Engineer: The target is a UDP-glucose/GDP-mannose dehydrogenase C-terminal domain-containing protein from Pseudomonadota: MGQYVADRVARAMMKRGFPVVGSRILVLGLTFKENCPDIRNSKVVDVINALRDYNAIVDVHDPLADPDETKSEYGFSPAQSLPDTSNYEAIVVAVAHREYLDLGAQRLRALGKDGAVLFDVKAVFPKSDSDGRL

The starting design is an 81-residue minibinder: SDAAELDRFIAEQRRAGAVAFRGNGAVLERFNELLRENRDSMLAVPRRTLAEGRAGNVRLSLEVYARVLAHEAEEEIRRRQ

How does it sit?

Analyst: Every structure and outcome here is a computed prediction, not a laboratory measurement. Binder helices 2 and 3 surround target M14 with N38, S41, M42, Y65 and L69. Binder R48 and Y65 hydrogen-bond to nearby target backbone. Helix 3 also covers the target's P19–V21 loop and Y54, while its H71 and E72 pair with target D7 and R11, respectively.

Engineer: What does E75D do?

Analyst: Predicted affinity is essentially unchanged. The helix 3 glutamate has no stable partner, and the shorter aspartate only grazes target Y4. The parent sequence stays.

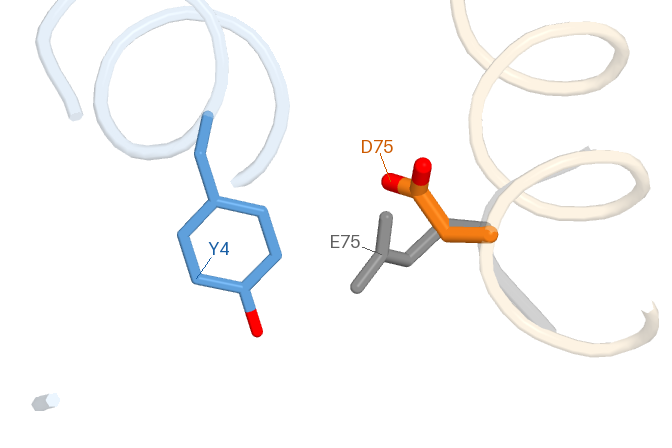
E75D near target Y4, with the old side chain gray, the new one orange and target residues blue. Only one of the repeated predictions is pictured each time, with dashes for its possible hydrogen bonds; the discussion ignores those that don't recur across predictions.

Engineer: And E29R?

Analyst: It ranks about level and is not kept. Neither side chain at this helix 2 position engages the target, which may be why reversing the charge matters little.

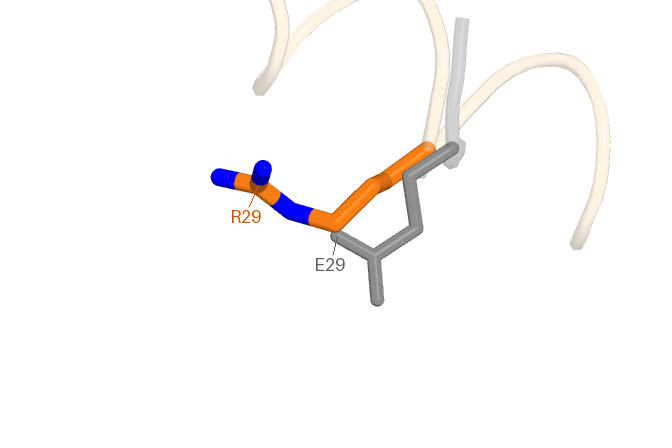
E29R, with no target residue close enough to draw.

Engineer: What about L34Y, N38D and R54V together?

Analyst: Predicted binding is far weaker, with no reliable placement of the binder. In the parent sequence, L34 skims target R11, N38 hydrogen-bonds to it, and loop residue R54 forms a salt bridge with target E89. No single substitution can be blamed.

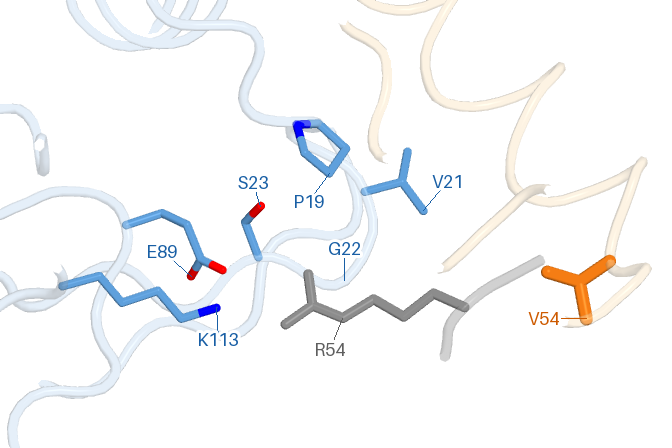
R54V laid onto the earlier pose, near target G22, E89 and K113.

Engineer: And R54G alone?

Analyst: The ranking hardly moves, so the parent sequence stands. Glycine gives up the arginine's contacts with target G22 and E89, suggesting they are dispensable.

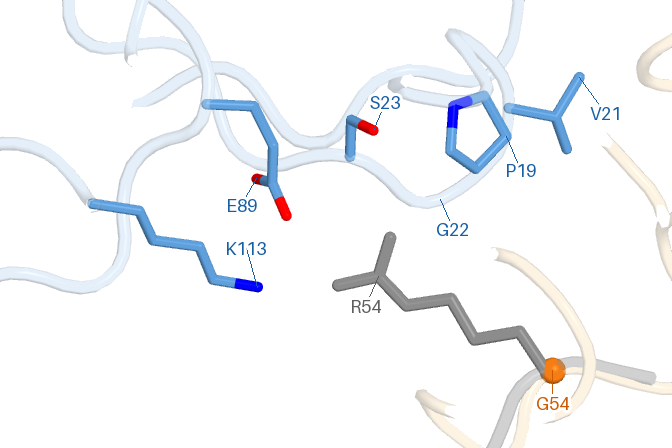
R54G near target G22, E89 and K113.

Engineer: How do N38L, N57F and R67I fare?

Analyst: This design ranks far lower, and its pose is uncertain. Leucine cannot make N38's hydrogen bond to target R11, while the other substitutions alter side chains resting on target V21 and Y54. Any of these could contribute.

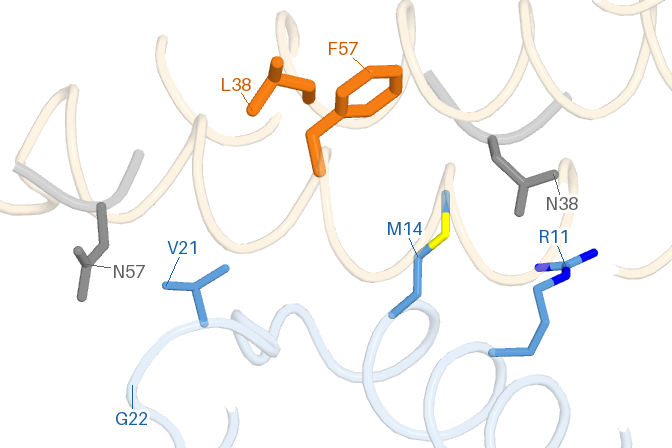
N57F and N38L laid onto the earlier pose, near target R11, M14 and V21.

Engineer: What about V45S, R54S and Y65K?

Analyst: Predicted affinity decreases sharply, and no dependable pose emerges. Binder Y65 lies against target M14 and V20 and hydrogen-bonds to the backbone of M14 and F18. A flexible, charged lysine plausibly suits that hydrophobic patch poorly, though the serines may share responsibility.

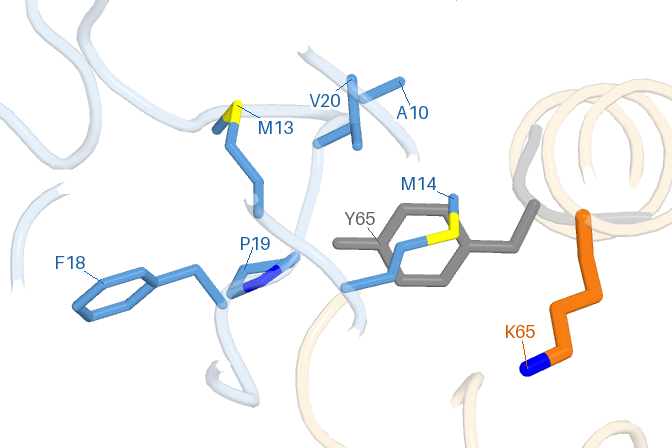
Y65K among target M14, F18 and V20.

Engineer: And V64L?

Analyst: Predicted binding is weaker. Leucine keeps the valine's contacts with target V20 and Y54 and also reaches M14, but binder S41 loses target M14 and binder V68 loses target D7. The extra bulk on helix 3 may displace its neighbours.

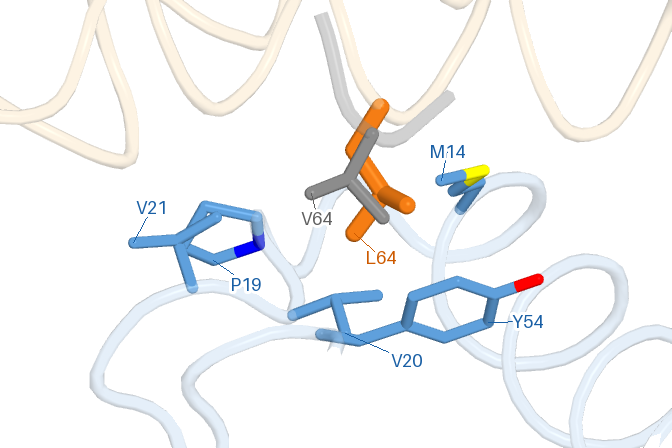
V64L among target M14, V20 and Y54.

Engineer: What does R67I do by itself?

Analyst: Predicted affinity increases, and this becomes the parent sequence. Arginine rests on target Y54, whereas isoleucine only brushes it, so the contacts do not explain the gain. Evidently R67I alone does not account for the earlier drop alongside N38L and N57F.

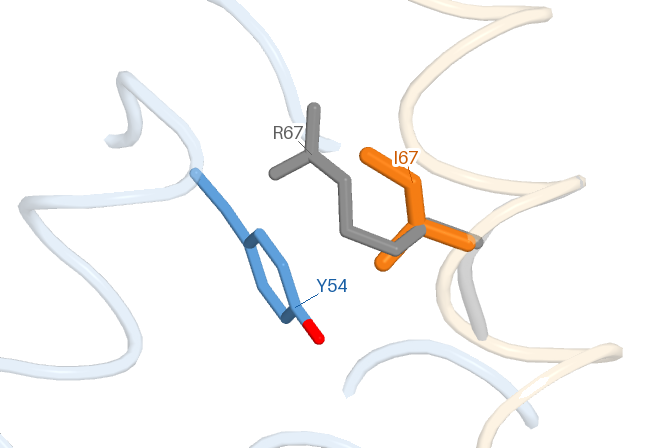
R67I beside target Y54.

Engineer: And E5W?

Analyst: The design ranks higher, so W5 is carried forward with I67. Neither residue at this helix 1 position holds a target contact, and binder Y65 loses its hydrogen bond to target M14. The interface offers no clear reason.

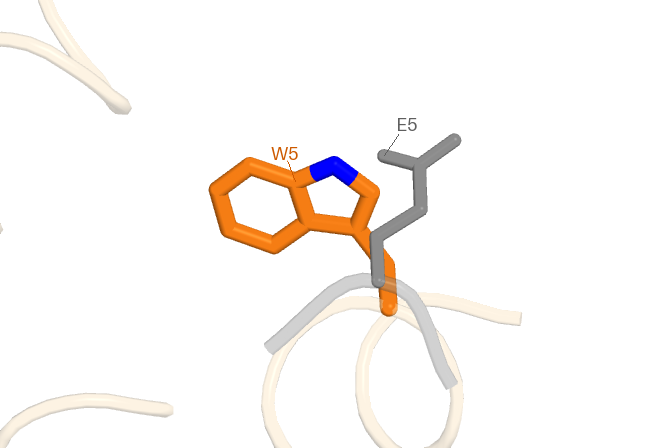
E5W, with no target residue near enough to show.

Engineer: How about E52M, N57Q and Y65R?

Analyst: Predicted binding is much weaker, and the binder has no trustworthy placement. Methionine cannot keep E52's salt bridge to target K113, glutamine lengthens a side chain bonded to target V21's backbone, and arginine replaces the ring lying against target A10, M14 and V20. Losing that ring is a plausible cause, but it is not isolated.

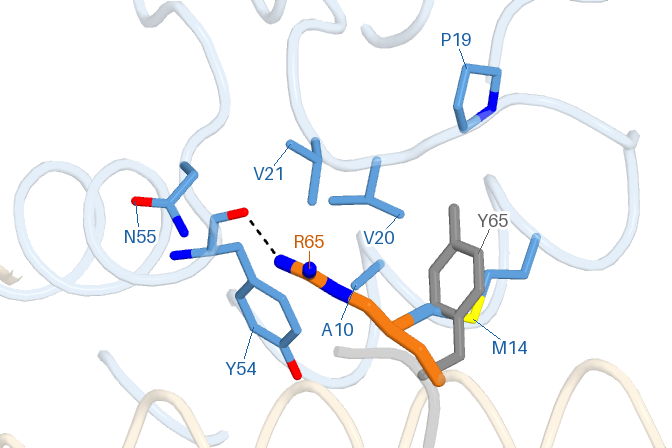
Y65R among target A10, M14 and V20.

Engineer: What does E52Q do?

Analyst: It ranks lower. The neutral amide on helix 2 trades the salt bridge with target K113 for glancing contacts around target V21. Binder S41 and M42 also lose target M14, so the cost may extend beyond the charge.

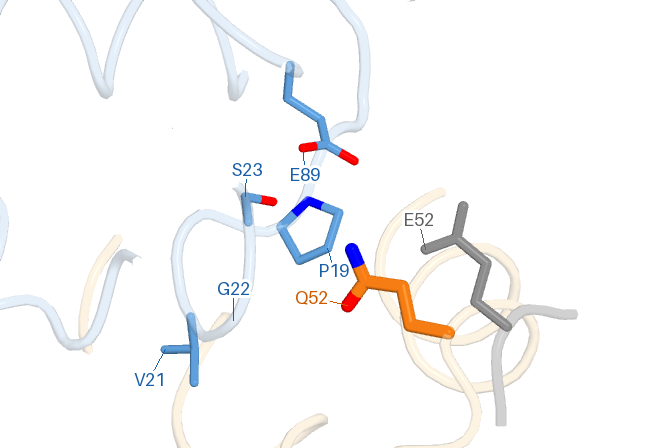
E52Q near target P19, V21 and E89, with the old binder laid onto the new pose.

Engineer: What about S41Q, V45M and V68W?

Analyst: The design ranks far lower, without a credible pose. In the parent sequence, S41 meets target M14, V45 covers target G17 and P19, and V68 nestles among target D7, R11 and Y54. All three replacements are larger, so crowding is plausible, though none can be singled out.

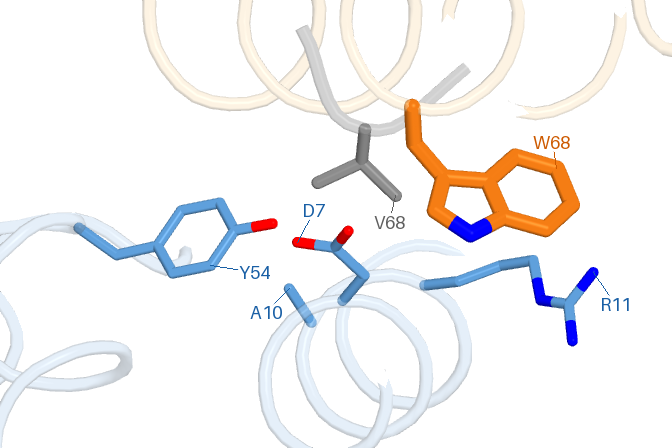
V68W among target D7, A10, R11 and Y54.

Engineer: And L34H, L60M and Y65H?

Analyst: Predicted affinity decreases greatly. Binder H34 still skims target R11, and M60 still covers target V21. H65 retains much of the tyrosine's packing but loses target A10 and the hydrogen bond to V20's backbone. Elsewhere, binder S41 shifts from target M14 to K15. The smaller, more polar ring may fill the site poorly, although the three effects cannot be separated.

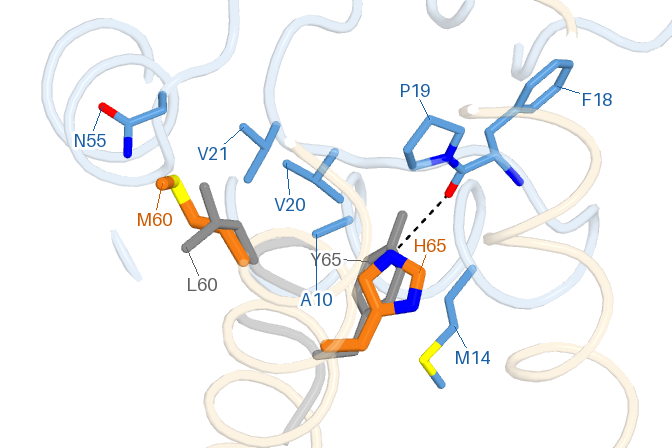
Y65H and L60M near target A10, M14, V20 and V21.

Engineer: What does E75D do in the current parent sequence?

Analyst: This time predicted binding is weaker. Aspartate again only grazes target Y4, but binder M42 loses target M14, binder T49 loses target P19, and binder Y65 loses its bond to target V20's backbone. The effect seems to depend on the surrounding sequence.

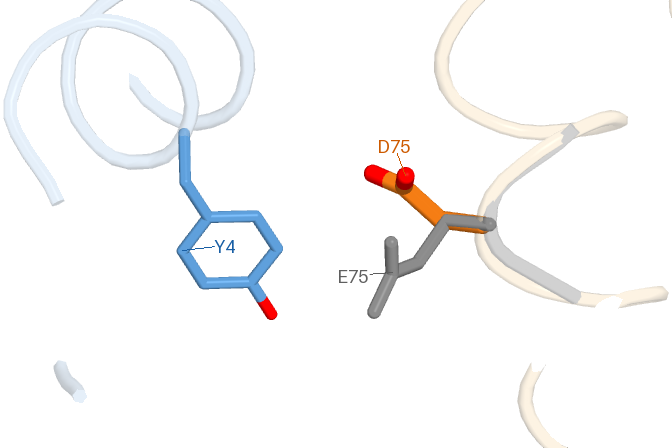
E75D beside target Y4.

Engineer: And R48F?

Analyst: Predicted affinity decreases steeply, leaving the pose unresolved. The helix 2 arginine lies along target G17 and F18 and hydrogen-bonds to the backbone of target R16 and D114. Phenylalanine cannot donate those bonds, which probably explains the loss.

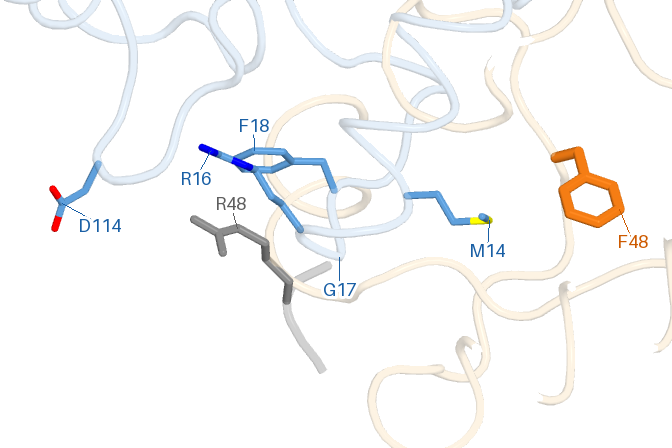
R48F laid onto the earlier pose, near target R16, G17, F18 and D114.

Engineer: How do A16E, P46L and E52Q fare?

Analyst: Predicted binding is stronger, and all three join the parent sequence. Binder positions 16 and 46 hold no target contact before or after, while Q52 gives up the target K113 salt bridge and brushes target P19. Binder V45 gains target F18, and binder R48 and Y65 gain bonds to the backbone of target G17 and A10, respectively. Since E52Q alone ranks lower, one or both companions probably help, perhaps by adjusting how the helices sit.

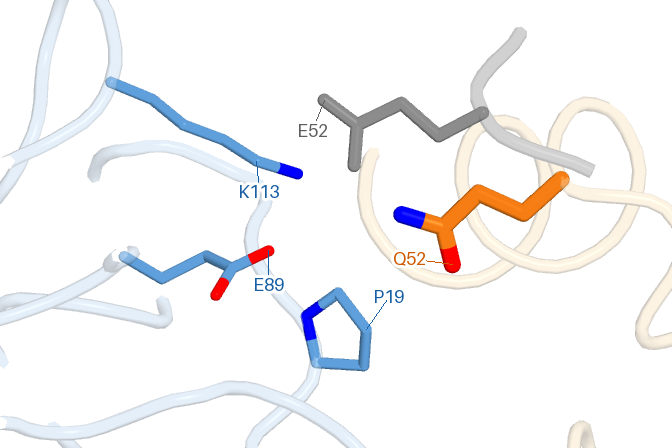
E52Q near target P19, E89 and K113.

Engineer: And V68D?

Analyst: It ranks lower. Aspartate forms a salt bridge with target R11 but loses the valine's packing against target D7, A10 and Y54, and binder N38 lets go of R11. The new pairing apparently fails to repay placing a charge in this snug site.

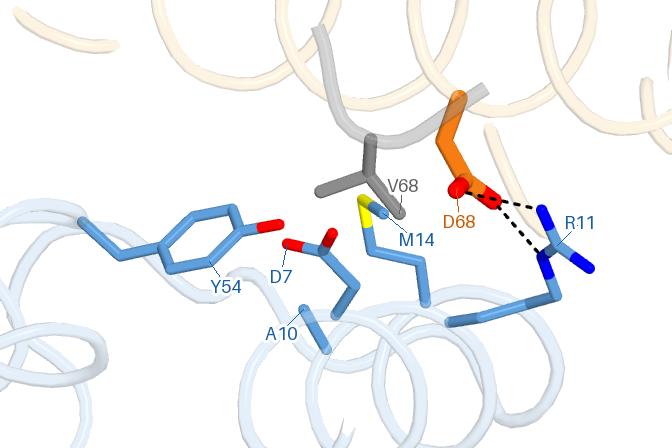
V68D among target D7, R11, M14 and Y54.

Engineer: Which design is best overall?

Analyst: The one carrying E5W, A16E, P46L, E52Q and R67I, which ranks far higher than the start and has a confidently predicted interface: SDAAWLDRFIAEQRREGAVAFRGNGAVLERFNELLRENRDSMLAVLRRTLAQGRAGNVRLSLEVYAIVLAHEAEEEIRRRQ

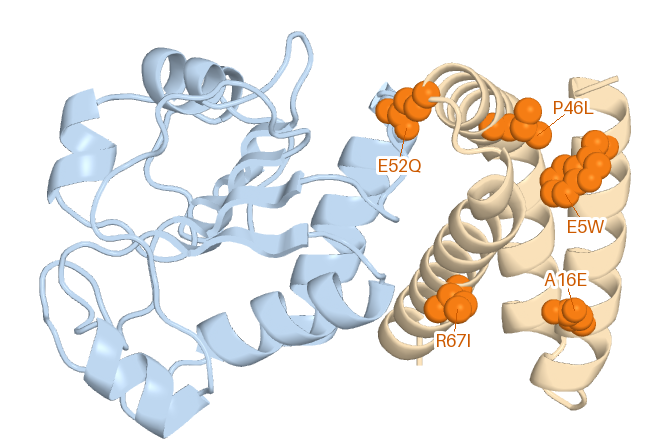
The final complex, with the target pale blue, the binder pale orange and side chains that differ from the start as orange spheres.

Engineer: What does this target want from a binder?

Analyst: The predictions favor enclosing target M14 and hydrogen-bonding to the nearby backbone, with tyrosine at binder position 65 and arginine at 48. They favor compact valines at 64 and 68 against target Y54. The best design also keeps V45 and L60 on the target's G17–V21 loop, N38 and E72 paired with target R11, and H71 with target D7. Isoleucine at 67 and tryptophan at 5 help for reasons the contacts leave open. The predictions disfavor extra bulk at 64, aspartate at 68 and phenylalanine at 48, and every design replacing Y65 ranks far lower, though always alongside other substitutions.